Substitutions in a minibinder against Piroplasmida ribosomal protein S6

The target is ribosomal protein S6 from Piroplasmida, possibly a single domain of it.

Target sequence: MVFYESYLLFSKHITNEDIAALVSHISKLATINHGILLRTQDLGLRYTSHRVQKPRLGLFWYGKYYYVALAANPKVVPGLHKLYNSNEHILRHMTQRMLYRTNLITSPYSHLYQDP

Starting binder sequence: SHHDEEELTRLLVAAFREVQKAAARRPYSRTLQRIVERILEVMEDGNSRRARRRAMRLLKREAPNYGGALRRAARALARFLEEHQ

Structure prediction before any mutation:
Amino acid sequence: MVFYESYLLFSKHITNEDIAALVSHISKLATINHGILLRTQDLGLRYTSHRVQKPRLGLFWYGKYYYVALAANPKVVPGLHKLYNSNEHILRHMTQRMLYRTNLITSPYSHLYQDP
Amino acid sequence: SHHDEEELTRLLVAAFREVQKAAARRPYSRTLQRIVERILEVMEDGNSRRARRRAMRLLKREAPNYGGALRRAARALARFLEEHQ
């Protein structure tokens, strides 16, 4: 089982319902690939990035950052890319192998994924 | 073996899900946090004898303190780890 993390940049207009639907699909992809969705976290709007003197980049891509962590078979990665590329609310995404497991152990468990 | 690896994966996932449910009800439990950490250590390296032993010992000690599905999942994982040392 391999730990993966995705960083997602959403349009600022994304709704909680849209996020919940995406997270449900990610969870299903993890399960199909013999794994589990471990954590999700709303990282908020990136105000610090937009204060840099490159307004065309920061202002152009201003939105909500979102974090996802999962454990699964490496075959999950192409599925995640297809899912993210097909979602109209995702402006950018990056998925990588998790380097540090400490991203999973942030108290108080409020960010651990819970199956509906 | 391949069958053992698949069974370990199933038991790890099942135990993790039950701990997540319990953590939602007890968000600051240090014991549940430690159980999560031990399960994650085995998920990261299922062949680590240290990770497996640490998880097995904690789950055996703490499972009686829980009920229902969590107790069953924790005991099933602990027994598997003990039997496949």

All structures and effects described here are predicted, and none rests on a binding measurement.

Round 1 tests p.Glu44Leu, with the starting design as the reference. Glu44, in binder helix 2, lies against target Phe3 and forms a salt bridge with target Arg101. For this variant, predicted affinity relative to the reference falls. The complex cannot be modelled reliably, so the new contacts are unknown. Leucine carries no charge, and loss of the salt bridge is a likely cause.

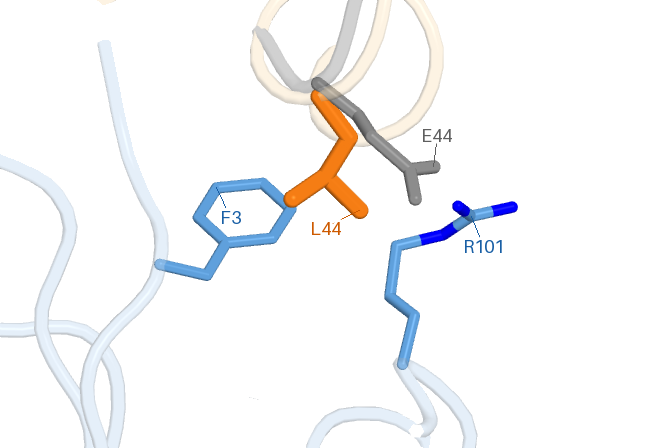
The p.Glu44Leu variant is laid onto the reference pose, with the old side chain gray, the new one orange, and target Phe3 and Arg101 blue. Throughout, dashed lines are the polar contacts of just the one model drawn; some don't hold up in repeat predictions, and the text doesn't count them.

Round 2 combines p.Gln20Phe + p.Tyr28Trp + p.Ser29His. Gln20, in binder helix 1, hydrogen-bonds to the backbone of target Tyr113. In the following binder loop, Tyr28 touches target Pro108, while Ser29 has no consistent partner. The variant is predicted to bind worse and is dropped. Its placement on the target is uncertain. Phenylalanine cannot make the glutamine's hydrogen bond, but the effects of the three substitutions cannot be separated.

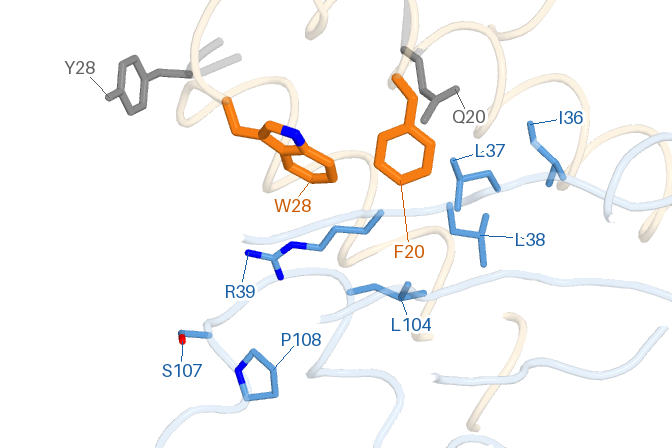
Binder p.Gln20Phe and p.Tyr28Trp are shown with target residues including Ile36, Leu38 and Pro108.

Round 3 tests p.Gln20Leu + p.Glu37Val + p.Asn47Arg. In the binder, Gln20 bonds to the backbone of target Tyr113, Glu37 in helix 2 rests on target Ile105, and the loop residue Asn47 makes no lasting contact. For this variant, the computed binding affinity declines. No dependable binding geometry emerges, and the loss cannot be assigned to any one substitution.

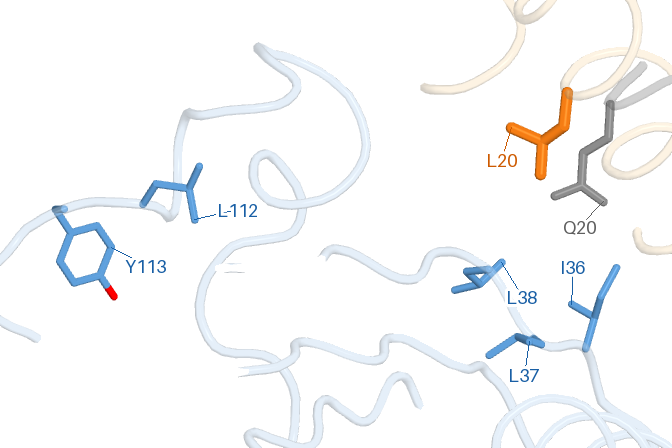
Binder p.Gln20Leu is shown with target Ile36, Leu37, Leu38, Leu112 and Tyr113.

Round 4 isolates p.Gln20Leu, replacing the amide that bonds to the backbone of target Tyr113. Introduced alone, it gives a predicted affinity that is compromised. The variant again lacks a well-defined position on the target. A branched, nonpolar side chain probably suits the nearby backbone groups less well than glutamine does, which could also account for the result of round 3.

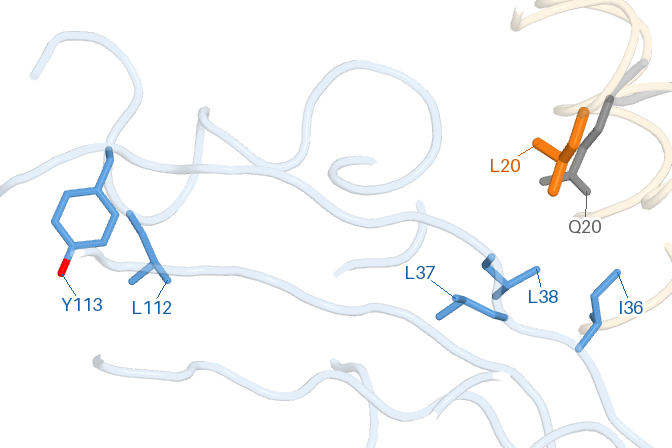
The single substitution p.Gln20Leu appears with target Ile36, Leu37, Leu38, Leu112 and Tyr113.

In round 5, the binder receives p.Gln33Phe, at a helix 2 position with no persistent target contact. The predicted outcome for binding is a decline. The variant cannot be placed with confidence, and because the glutamine has no regular interaction to lose, the contacts do not explain the result.

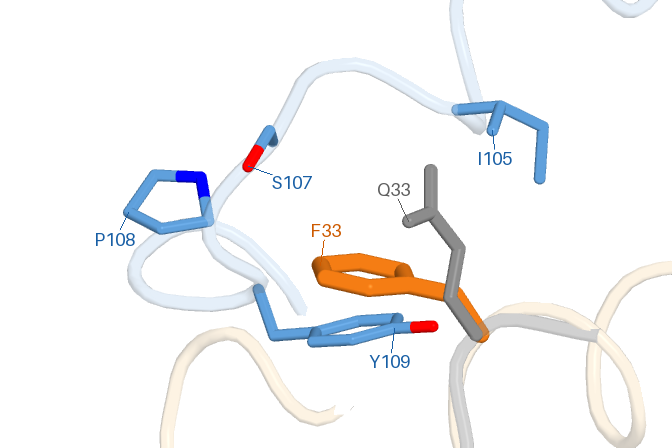
The p.Gln33Phe variant is laid onto the reference pose beside target Ile105, Ser107, Pro108 and Tyr109.

Round 6 combines p.Gln20Met + p.Tyr28Leu + p.Glu37Val, replacing binder residues that contact the target at the Tyr113 backbone, Pro108 and Ile105, respectively. The combination yields a binder expected to grip the target about as firmly as the reference, which remains the starting design. Binder Met20 lies against target Leu112 and Gln114, binder Leu28 meets target Tyr109, and binder Val37 retains target Ile105. The new packing may offset the lost hydrogen bond, although the individual contributions are unresolved.

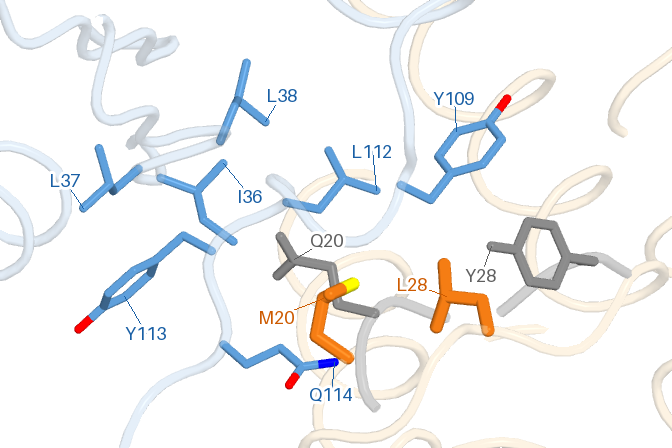
Binder p.Gln20Met and p.Tyr28Leu are shown with target residues including Tyr109, Leu112, Tyr113 and Gln114.

Round 7 tests p.Glu41Asp in binder helix 2, where the glutamate only grazes target Arg101. Predicted affinity relative to the reference rises sharply, and the variant becomes the new reference. Binder Asp41 forms a salt bridge with that arginine, and binder Thr9 gains contact with target His34. Aspartate has the same charge as glutamate but is one methylene shorter, so the benefit probably comes from a better placed, less mobile carboxylate.

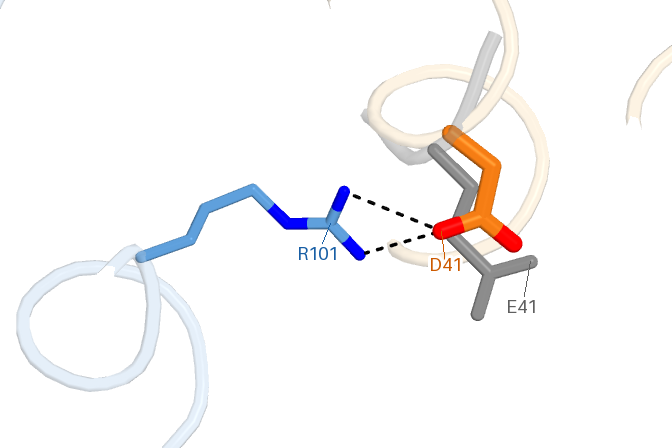
Binder p.Glu41Asp is shown with target Arg101.

Round 8 introduces p.Met43Leu in binder helix 2, where the methionine sits against target Met1 and Phe3. The variant is modelled as binding worse and is set aside. Leucine retains only the phenylalanine contact, and the binder shifts. Binder Arg17 and Gln20 gain hydrogen bonds to the target backbone at Leu37 and Leu104, respectively, and binder Val36 meets target Ile105. However, binder Thr9, Val13 and Phe16 lose their respective contacts with target His34, Gly35 and Ile36. The longer, unbranched methionine appears to support a seating that favors helix 1 packing.

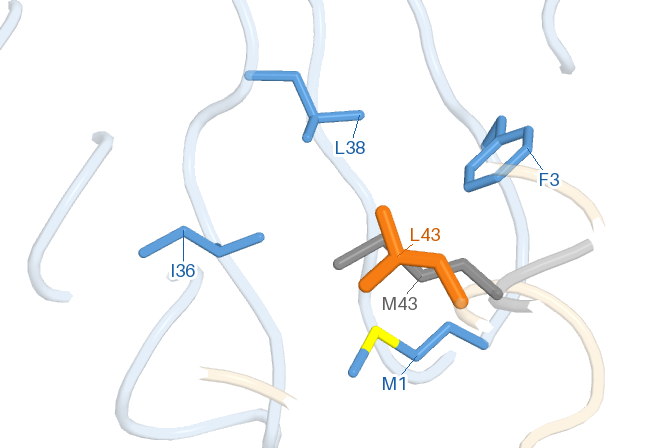
Binder p.Met43Leu is shown with target Met1, Phe3, Ile36 and Leu38.

Round 9 examines p.Leu12Phe in binder helix 1, where the leucine contacts target Met1. For this variant, the predicted binding affinity declines steeply. No trustworthy arrangement of the complex is obtained. A rigid aromatic ring may be hard to accommodate here without disturbing neighboring residues.

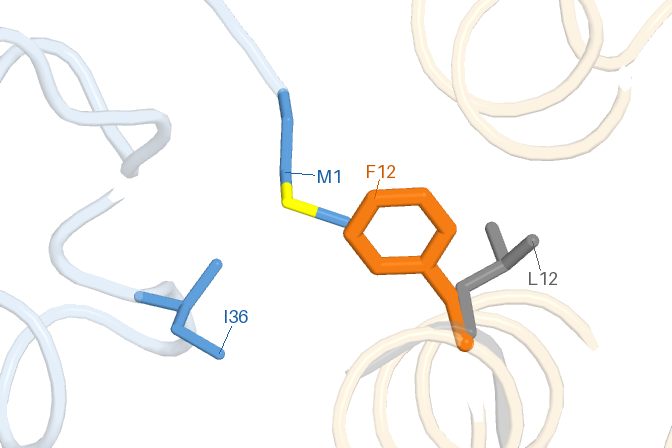
The p.Leu12Phe variant is laid onto the reference pose near target Met1 and Ile36.

Round 10 combines p.Phe16Met + p.Arg25Lys + p.Asp41Glu. In binder helix 1, Phe16 rests on target Ile36 and Leu38, and Arg25 has no regular partner; binder Asp41 pairs with target Arg101. Together, the substitutions give a computed affinity that is improved, and all three enter the reference. Binder Met16 keeps both hydrophobic contacts, Lys25 remains unengaged, and Glu41 gives up the salt bridge. Binder Gln20 gains packing against target Ile36 but loses hydrogen bonds to the target backbone at Leu38 and Tyr113. A flexible methionine may fit this aliphatic patch better than a ring, but no variant isolates its effect.

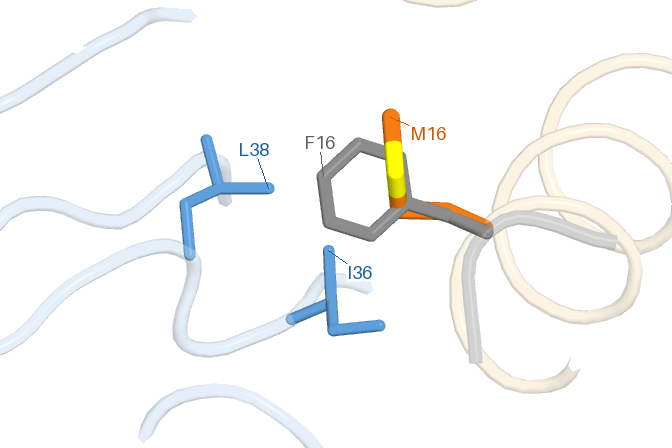
Binder p.Phe16Met is shown with target Ile36 and Leu38.

In round 11, the change is p.Ala24Leu in binder helix 1, where the alanine touches target Gln114. The expected outcome for binding is a large decline. Despite its greater size, leucine makes no sustained target contact. This suggests that a small side chain allows a close approach that a bulky one prevents.

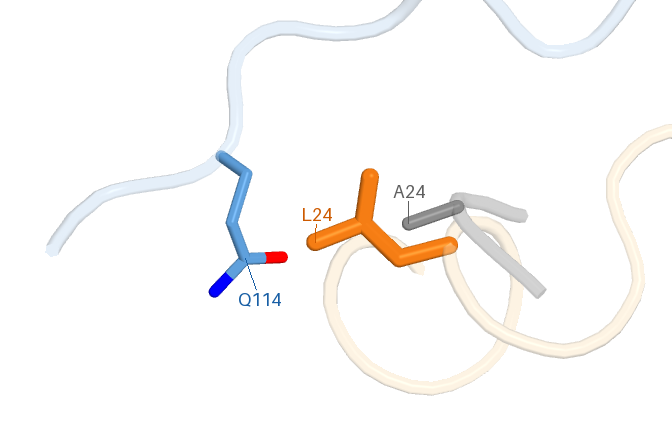
Binder p.Ala24Leu is shown with target Gln114.

Round 12 tests p.Glu44Val, removing the binder glutamate that contacts target Phe3 and pairs with target Arg101. It yields a binder predicted to hold the target less firmly than the reference. The binder moves, with Val44 against target Arg101, Thr102, Leu104 and Ile105. Binder Val13 reaches target Met1, while binder Met43 meets target Leu38 and bonds through its backbone to target Arg101. In exchange, binder Met16 and Leu40 lose target Leu38, and binder Ala24 loses target Gln114. Both nonpolar replacements tried here fare worse, suggesting that the salt bridge helps position the binder.

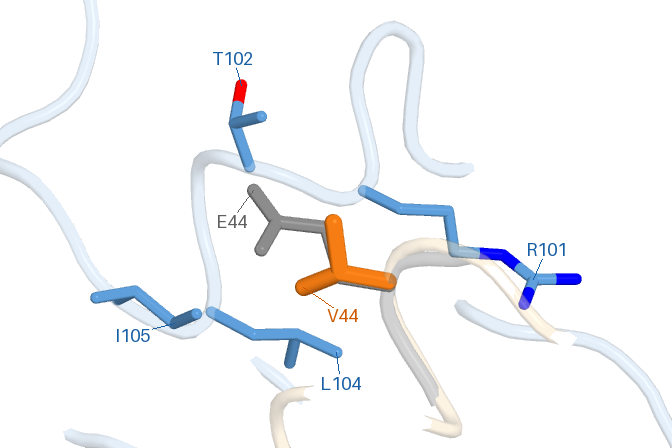
For p.Glu44Val, the reference binder is laid onto the new pose beside target Arg101, Thr102, Leu104 and Ile105.

Round 13 introduces p.Val13Phe in binder helix 1, where the valine lies against target Gly35 and Ile36. Modelled affinity relative to the reference falls sharply. The bound geometry is too uncertain to assign contacts. Packing against glycine brings a side chain close to the target backbone, probably leaving too little room for a phenyl ring.

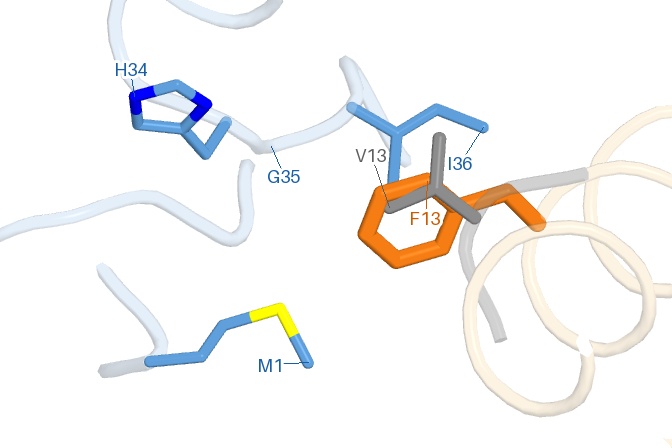
Binder p.Val13Phe is shown with target Met1, His34, Gly35 and Ile36.

Round 14 applies p.Glu41Asp to the binder carrying Met16 and Lys25, in which Glu41 makes only marginal contact with target Arg101. The variant is predicted to bind better and is kept as the reference. The salt bridge returns, and the backbone of binder Glu37 gains a hydrogen bond to the same arginine. Aspartate is thus favored in both backgrounds, which implies that the gain in round 10 arises despite its removal.

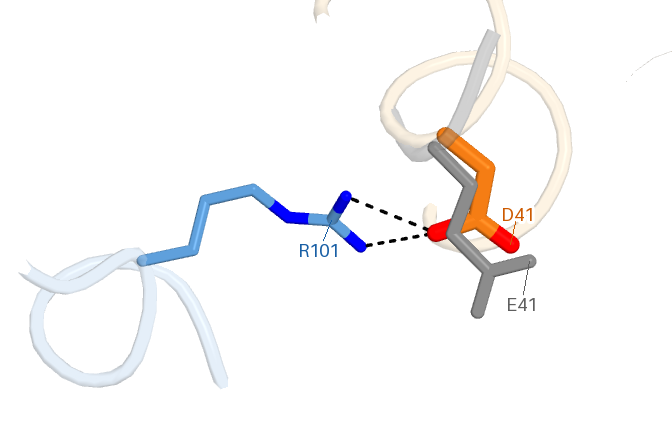
Binder p.Glu41Asp is drawn beside target Arg101.

Round 15 examines p.Gln33Lys in binder helix 2, where the glutamine now brushes target Ile105, Ser107 and Tyr109. The predicted binding affinity holds roughly steady, and the reference is unchanged. Lysine packs against target Ile105, presumably through its methylene groups. This peripheral position may tolerate a flexible, polar side chain more readily than the ring of round 5, although the backgrounds differ.

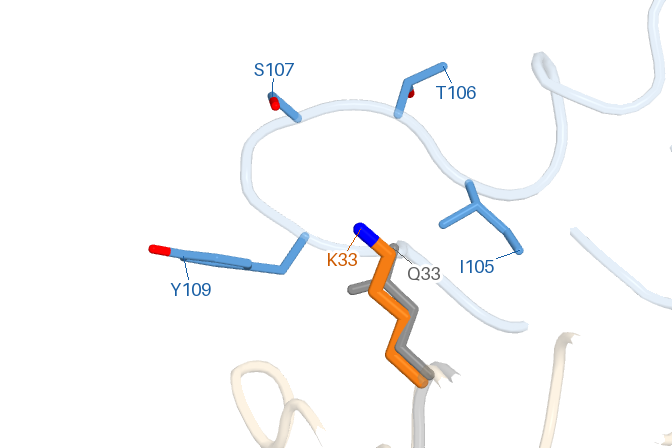
Binder p.Gln33Lys is shown with target Ile105, Thr106, Ser107 and Tyr109.

Round 16 tests p.Glu37Gln in binder helix 2, at a residue whose backbone hydrogen-bonds to target Arg101. The substitution gives a computed affinity that is essentially conserved, and it is not carried forward. Binder Gln37 bonds to target Arg101 and to the backbone of target Leu104, and the backbone of binder Leu40 also engages the arginine. These bonds may merely compensate for removing a negative charge near a positive one.

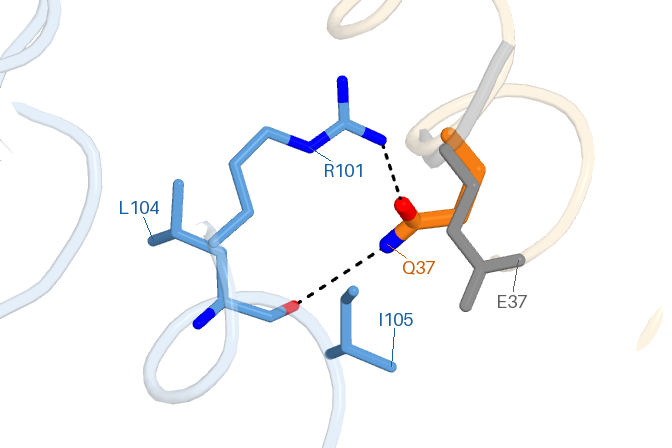
Binder p.Glu37Gln is shown with target Arg101, Leu104 and Ile105.

In round 17, p.Leu12Phe is made in the current reference, where binder Leu12 has only slight contact with target Met1. The predicted outcome for binding is a large decline. The ring lies against target Met1 and Phe3, but binder Met43 loses target Met1 and binder Leu40 loses target Leu38. Phenylalanine seems to gain its contacts at the expense of helix 2 packing, which would also fit round 9.

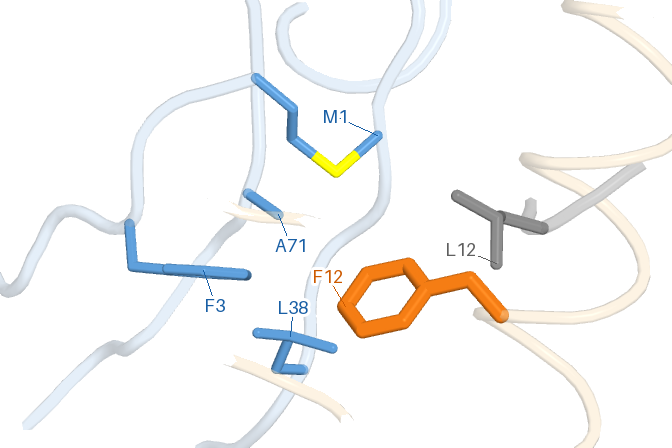
Binder p.Leu12Phe is shown with target Met1, Phe3, Leu38 and Ala71.

The best design overall is that of round 14. It carries p.Phe16Met + p.Arg25Lys + p.Glu41Asp and is predicted to bind far better than the starting design, with a confidently modelled interface.

Final binder sequence: SHHDEEELTRLLVAAMREVQKAAAKRPYSRTLQRIVERILDVMEDGNSRRARRRAMRLLKREAPNYGGALRRAARALARFLEEHQ

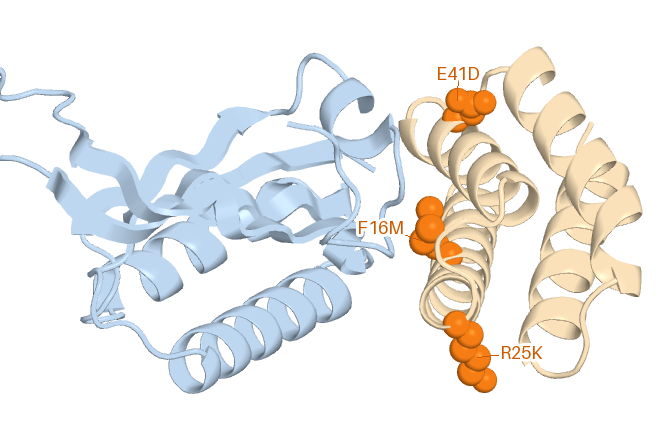
The whole final complex is shown with the target pale blue, the binder pale orange, and side chains that differ from the start as orange spheres.

The predictions favor a binder that covers the target's hydrophobic surface with two helices and places acidic groups beside target Arg101. On binder helix 1, they favor compact side chains at Thr9, against target Met1 and His34, and at Val13, against target Gly35 and Ile36. Binder position 16 suits a hydrophobic residue over target Ile36 and Leu38, with methionine supported only in combination. Binder Gln20 offers both packing and an amide for the target backbone, at Leu37 in the final model.

On binder helix 2, nonpolar Leu40 covers target Phe3, Leu38, Arg101 and Leu104, flexible Met43 spans target Met1 and Phe3, and Val36 meets target Tyr109. Binder Asp41 and Glu44 form salt bridges with target Arg101, assisted by the backbone of binder Glu37, and the shorter acid is preferred at position 41.

The predictions disfavor phenylalanine at binder positions 12, 13 and 33, leucine at 20, 24 and 43, and nonpolar replacements for Glu44. The largest predicted losses come from added bulk at positions 12, 13 and 24 of helix 1.